The target is a DUF177 domain-containing protein from Gemmatimonadetes.

Target sequence: MSPRRASPPPDPAESARIGLAGLDAGPIERAFRVETPDESLGALPLPFEYVDIEVEIRKADGASVRARGTLGARATVECRRCLDPTRVRVRARWDALYRPPARVTPGEEGVWVLDAESGELDLAGPIREELWVQAPAWVECSPECPGLCPACGARVAEQPCRCPPPEPDARWAALEGLGGGSADASEGASEGAPEGEIP

Starting minibinder sequence: MDEIFERIKEYILNEEIMEGKVERYLRKKGIDEEEFFREYSLEELRERLNDFLEENKDEVLEIYRYFGEEKISSFAFFRVVKFLKVLLQ

Predicted structure:
Amino acid sequence: MSPRRASPPPDPAESARIGLAGLDAGPIERAFRVETPDESLGALPLPFEYVDIEVEIRKADGASVRARGTLGARATVECRRCLDPTRVRVRARWDALYRPPARVTPGEEGVWVLDAESGELDLAGPIREELWVQAPAWVECSPECPGLCPACGARVAEQPCRCPPPEPDARWAALEGLGGGSADASEGASEGAPEGEIP
Amino acid sequence: MDEIFERIKEYILNEEIMEGKVERYLRKKGIDEEEFFREYSLEELRERLNDFLEENKDEVLEIYRYFGEEKISSFAFFRVVKFLKVLLQ
């Protein structure tokens, strides 16, 4: 069995631009890490610390070029409920078609312009787009994060708050003399922790 | 600032612009477009997207500073993406 440890990080790159020399002889394959994604890729949905990119570039019909690959990115942001630092990882496959300007329909979505004169392919656009599509709309440290106590601001996940339970609503009939829990009696104070309260 | 926000809304809520960006997102997520549009009409989506933009007006204007008019199409796509993620959660 191969080792289970992660591979070493890819070589750093200052940009997501790839030279096309040699493309006529076969696909170009690259693996690299963008260490300043906000400078190299533009506006992103999260403050990614880096973006790892694997790409295969090959010629396609009509003087087009296709780039296909994977990306992996990581950010640390505050949980929207409790504000704890939370690690977010995004991994995705991505695919981009670049066409010469004469073959791009005005207003066409999802097709990128090939600048054949530059001798390079700029991957920033497709990668930024995929990060926007795949990043979570909001970040929570867990699906069931209890957040902060509205009365005192304590981090409920770190220790039980002594404030009175919130005023009841229809879902929380337990506050009016019933046990606590997401399901009435079946999931009450047995959350596995000795503490029976749920914020 | 109201003028900038209204221009942004006018662009994003244009039927062809909005539909194209919604379809692009659906393709990227592998969501069946015909099934999606049976559940959500374009008119309903436009109304909900307008509400979403209004509810987040300060954020829209803040982020727009980084895109500007030159990149309004990318900006619009990112706003539609956020809207659809909220809609479909």

All the structures and binding outcomes described here come from computation, and none has been measured.

## Round 1: Y66Q and F67L

Both substitutions are in binder helix 4, where Y66 has no consistent target contact and F67 rests against target A43. The pair is a predicted gain and becomes the parent sequence.

Q66 hydrogen bonds to the backbone of A43, and L67 touches both A43 and target R128. The binder shifts, bringing its I63 onto target W132 and breaking the salt bridge from its K28 to target E129. Smaller side chains may let the helix settle better, though their separate contributions are unknown.

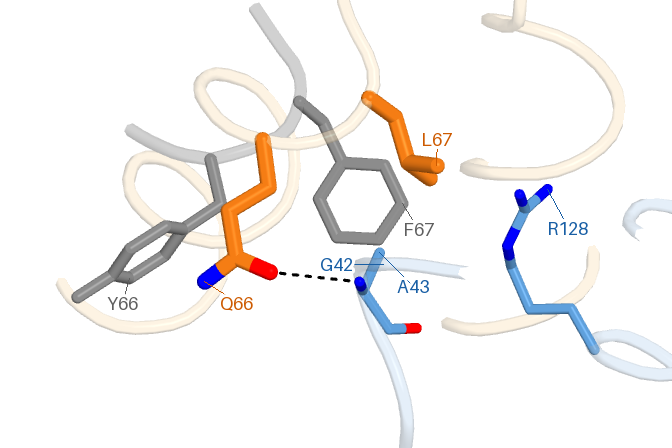
Y66Q and F67L near target G42, A43 and R128, with old side chains in gray, new ones in orange and target residues in blue. These views use one predicted model apiece and draw its polar contacts as dashes; the text goes by what most predictions agree on, which may be fewer bonds.

## Round 2: K29A and K85R

Binder K29, in helix 2, leans on target V133. K85, in helix 5, touches target V133 and A137 and hydrogen bonds to the backbone of W132, V133 and A135. The result is a large predicted loss, so the parent sequence stays.

A29 loses touch with the target, and R85 keeps only the hydrogen bond to V133. Arginine's flat guanidinium group may fit poorly among the backbone carbonyls, but the lost packing at 29 could also matter.

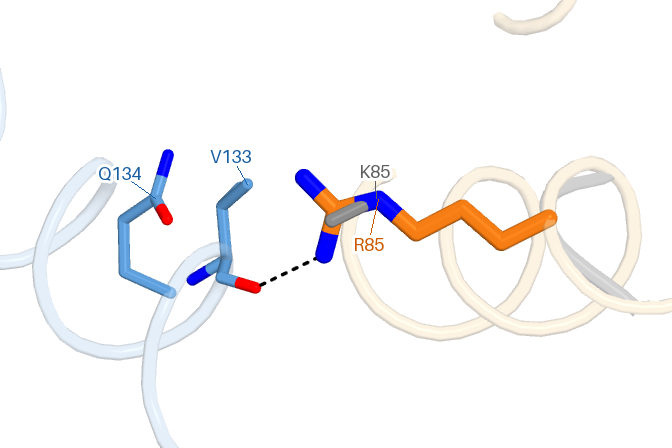
K85R near target V133 and Q134, with the old binder superimposed on the new pose.

## Round 3: K71M and K85R

Binder K71 sits in a loop and grazes target R128, while K85 engages the target backbone around V133. This variant comes out far behind in the prediction and is dropped.

It cannot be placed reliably on the target, so there are no new contacts to interpret. Its shared substitution with round 2 casts suspicion on K85R, although neither round isolates it.

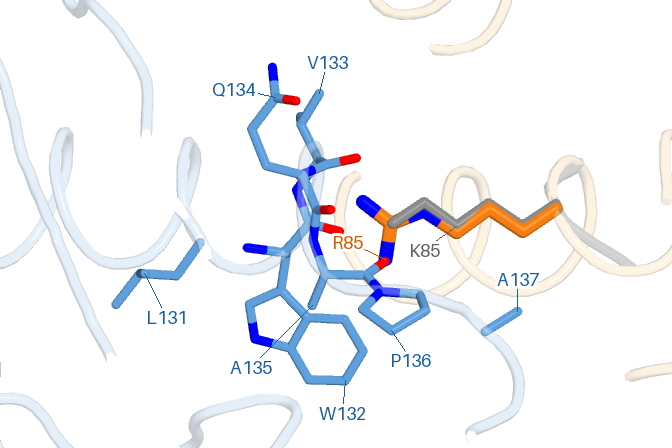
K85R beside target L131 through A137, with the variant superimposed on the earlier design's pose.

## Round 4: R79K

R79, in binder helix 5, only brushes target W132. Lysine here is predicted to be harmful, and arginine stays. K79 keeps the positive charge but has no stable target contact. Losing such a marginal interaction does little to explain the result.

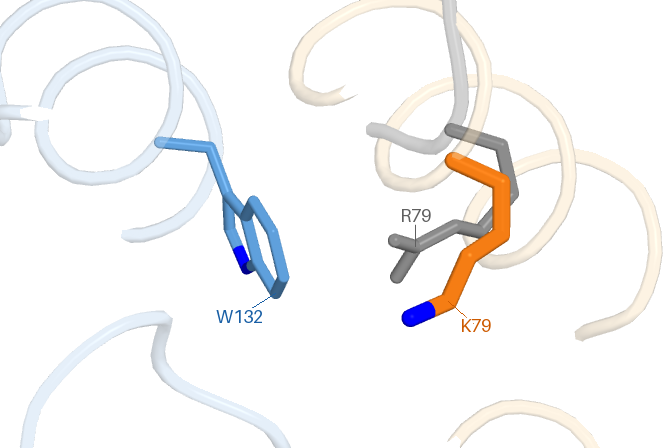
R79K beside target W132.

## Round 5: K21R

In binder helix 2, K21 lies against target E109 and forms a salt bridge with it. The substitution is expected to hurt and is not kept. R21 makes only glancing contact with E109, which suggests that the charge has to be positioned well to be useful.

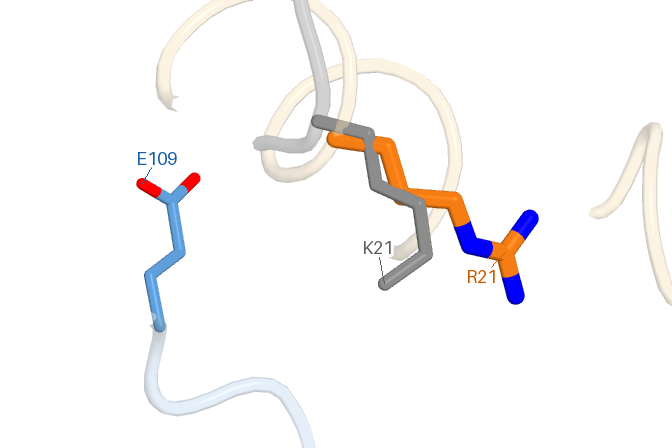
K21R beside target E109.

## Round 6: K85S

Serine replaces the binder lysine that hydrogen bonds to the backbone of target W132, V133 and A135. It comes out ahead in the prediction and joins the parent sequence.

S85 simply rests against target A137. Elsewhere on helix 5, binder R79 and V81 now pack against W132, and K82 hydrogen bonds to the A137 backbone. Removing the long, charged side chain plausibly lets its neighbors engage well enough to outweigh the lost bonds.

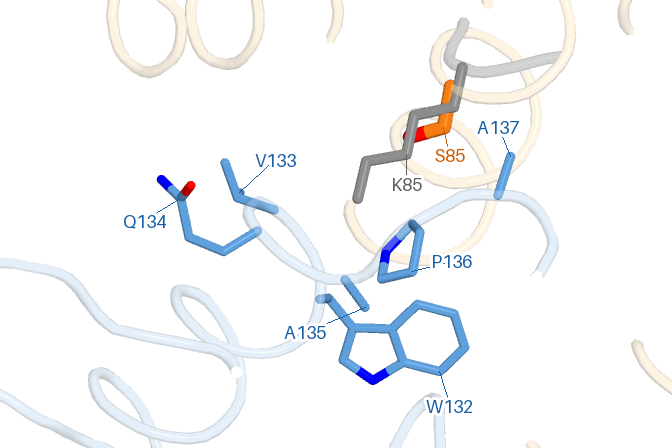
K85S beside target W132 through A137.

## Round 7: F78L

F78, in binder helix 5, sits against target R128, E129 and W132. Leucine is predicted to be helpful and is carried forward.

L78 touches the same residues, and binder S74 gains a hydrogen bond to E129, while S85 eases away from target A137. A smaller hydrophobic side chain seems to cover this patch while allowing a better fit one helical turn away.

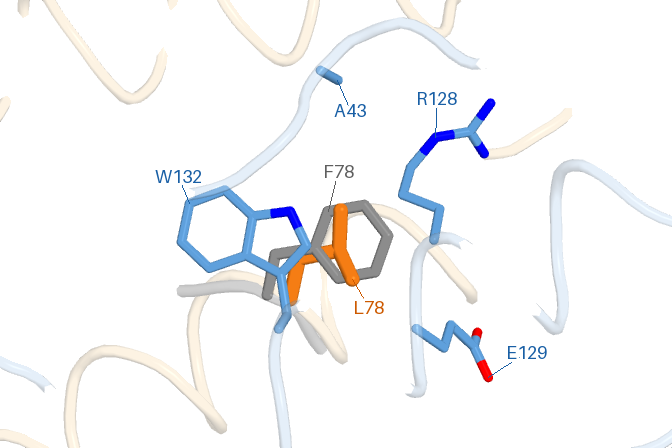
F78L among target A43, R128, E129 and W132.

## Round 8: K21Y

Tyrosine takes the place of binder K21, the salt bridge partner of target E109. The outcome is a predicted loss, leaving the parent sequence unchanged.

Y21 still lies against E109 but has no positive charge to pair with it. Both tyrosine and arginine lose the salt bridge, so that interaction is probably what favors lysine.

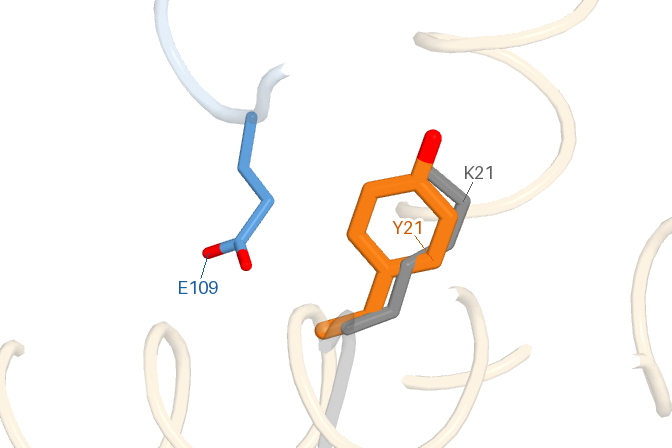
K21Y beside target E109.

## Round 9: R79D

This substitution reverses the charge of binder R79, which now packs against target W132. It is predicted to be harmless, but offers no gain and is not adopted.

D79 makes no lasting target contact, so the packing appears dispensable. The contacts do not explain why aspartate is tolerated when lysine, in an earlier parent sequence, is not.

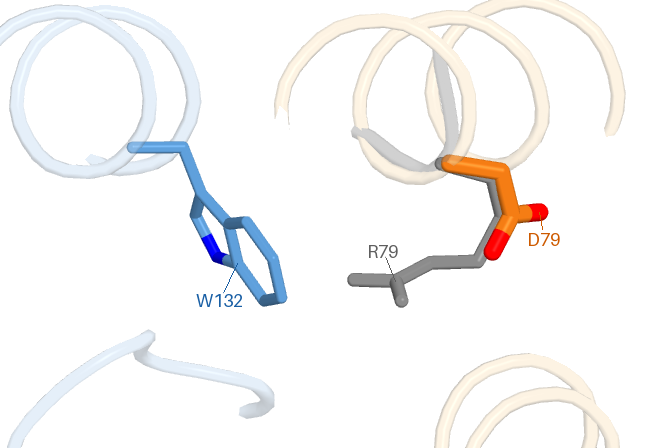
R79D beside target W132.

## Round 10: Q66D and S74Y

Binder Q66 touches target A43 and bonds to its backbone. S74, in helix 5, sits against target W112 and hydrogen bonds to E129. Together the substitutions are expected to hurt badly, and neither is kept.

D66 retains only the backbone bond. Y74 packs against target W112, R128 and E129, and hydrogen bonds to R128 and the backbone of G125 and E129. Binder K28 also regains its salt bridge to E129. However, binder L67 comes off A43 and R128, and L78 comes off R128. The bulky ring may win its contacts by displacing more useful packing, though D66 could share the blame.

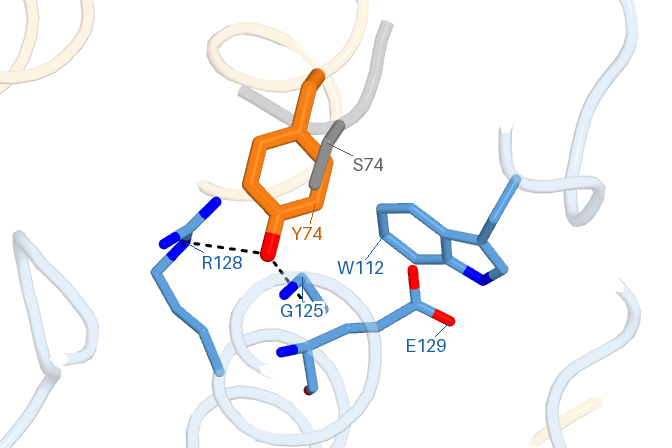
S74Y among target W112, G125, R128 and E129.

## Round 11: L78N

Binder L78, which covers target R128, E129 and W132, is exchanged for a polar residue of similar size. The variant comes out behind in the prediction, so leucine stays.

N78 touches only W132. Binder I63, R79 and K82 lose their packing on that tryptophan, although L67 reaches it and V86 reaches target W138. An amide is probably a poor match for the indole ring and the nonpolar stems of R128 and E129.

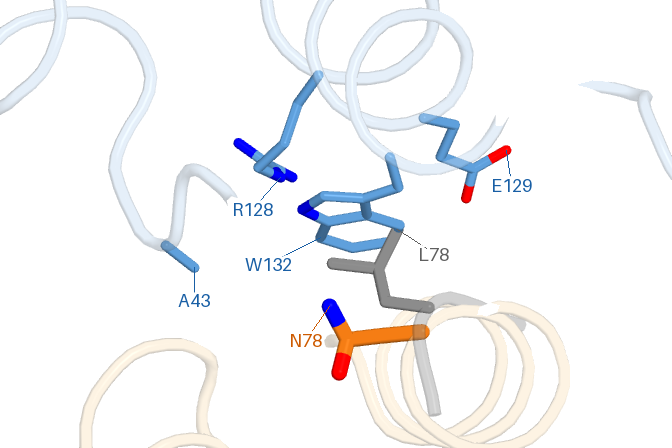
L78N among target A43, R128, E129 and W132.

## Round 12: F77K

F77, in binder helix 5, lies across target E129 and V133. Lysine brings a large predicted loss and is discarded.

K77 forms a salt bridge with target E109 instead, and the binder shifts. Its Q66 leaves target A43, and its S74 no longer bonds to E129. The phenyl ring likely seats the helix in a way that a new charge pair cannot replace.

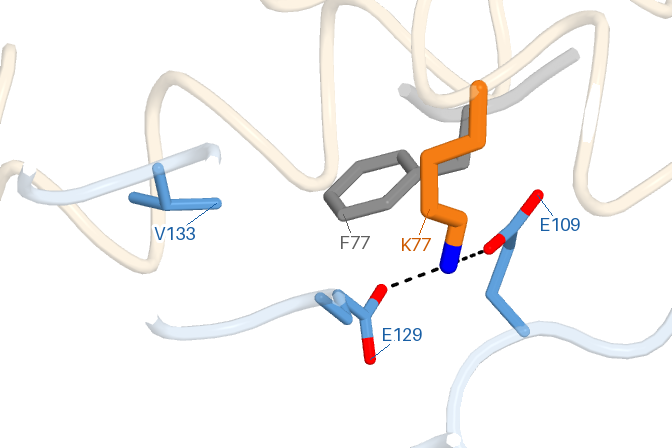
F77K near target E109, E129 and V133.

## Round 13: S74Y

Here the only change is to binder S74, which touches target W112 and hydrogen bonds to E129. Tyrosine is predicted to be very harmful, and serine remains.

No trustworthy bound arrangement emerges, so new contacts cannot be read. S74Y is enough for a large predicted loss without Q66D, consistent with there being little room at this position.

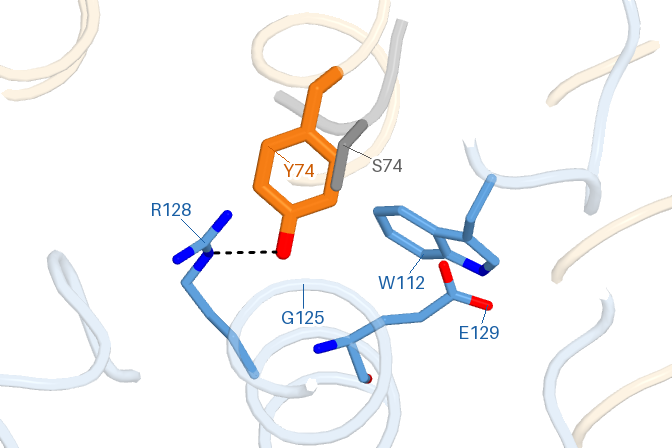
S74Y near target W112, G125, R128 and E129.

## Round 14: L78F and R79A

Binder L78 contacts target R128, E129 and W132, and its neighbor R79 also leans on W132. The pair falls far behind in the prediction and is set aside.

F78 keeps leucine's partners, while A79 has no regular target contact. Hydrogen bonds disappear from binder Q66, S74 and K82 to target A43, E129 and A137, respectively. Round 7 suggests that the larger ring contributes, but alanine's share is unresolved.

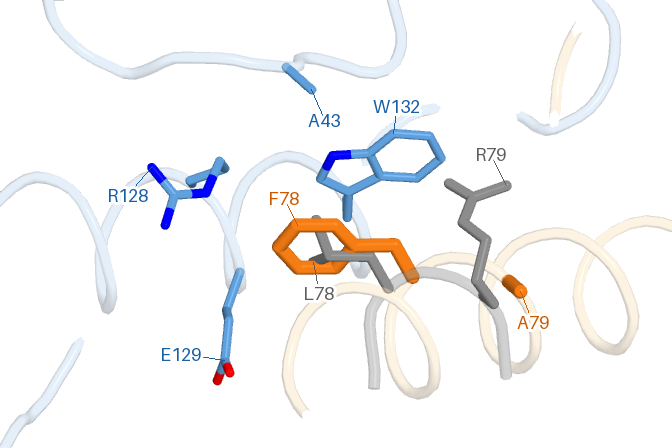
L78F and R79A among target A43, R128, E129 and W132.

## Round 15: S85L

In the parent sequence, binder S85 just grazes target A137. Leucine comes out about level in the prediction, so serine is retained.

L85 lightly brushes target W132, V133, A135 and A137. Binder K29 loses its contact with V133, and Q89 loses its hydrogen bonds to the backbone of target A137 and W138. Since serine and leucine fare alike, avoiding a long, positive side chain may matter more here than being small.

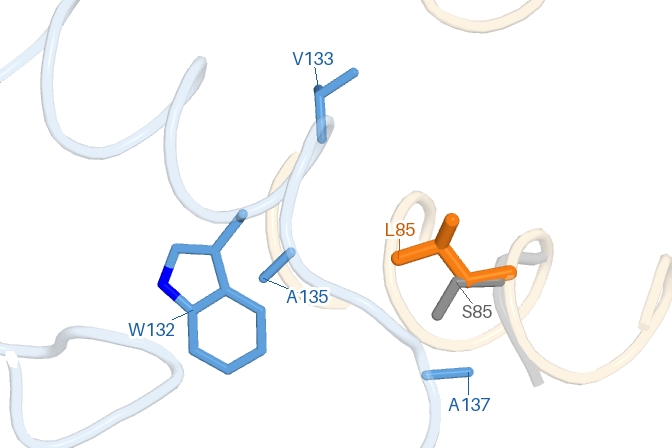
S85L near target W132, V133, A135 and A137.

## What this target wants from a binder

The best design carries Y66Q, F67L, F78L and K85S. It shows a large predicted gain over the start, with a confidently modelled interface.

Final sequence: MDEIFERIKEYILNEEIMEGKVERYLRKKGIDEEEFFREYSLEELRERLNDFLEENKDEVLEIYRQLGEEKISSFAFLRVVKFLSVLLQ

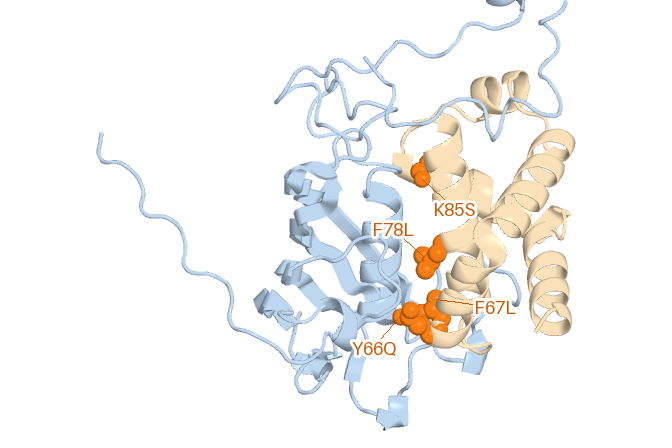
The final complex, with the target in pale blue, the binder in pale orange and side chains that differ from the start as orange spheres.

The predictions favor a hydrophobic center on binder helix 5, with phenylalanine at 77, leucine at 78 and the unvaried V81 covering the target helix at R128, E129, W132 and V133. Beside it, they favor a small hydrogen bonding residue at 74. On the flanks, they prefer lysine at 21 to pair with target E109, and Q66 with L67 against target A43 and R128. Position 85 does best with an uncharged residue, either serine or leucine, while 79 follows no simple rule.

The predictions argue against polar or charged replacements at 77 and 78, aromatic bulk at 74 or 78, losing the salt bridge at 21, and lysine or probably arginine at 85. They tend to reward side chains that let the rest of the interface stay engaged, even when another choice makes more contacts of its own.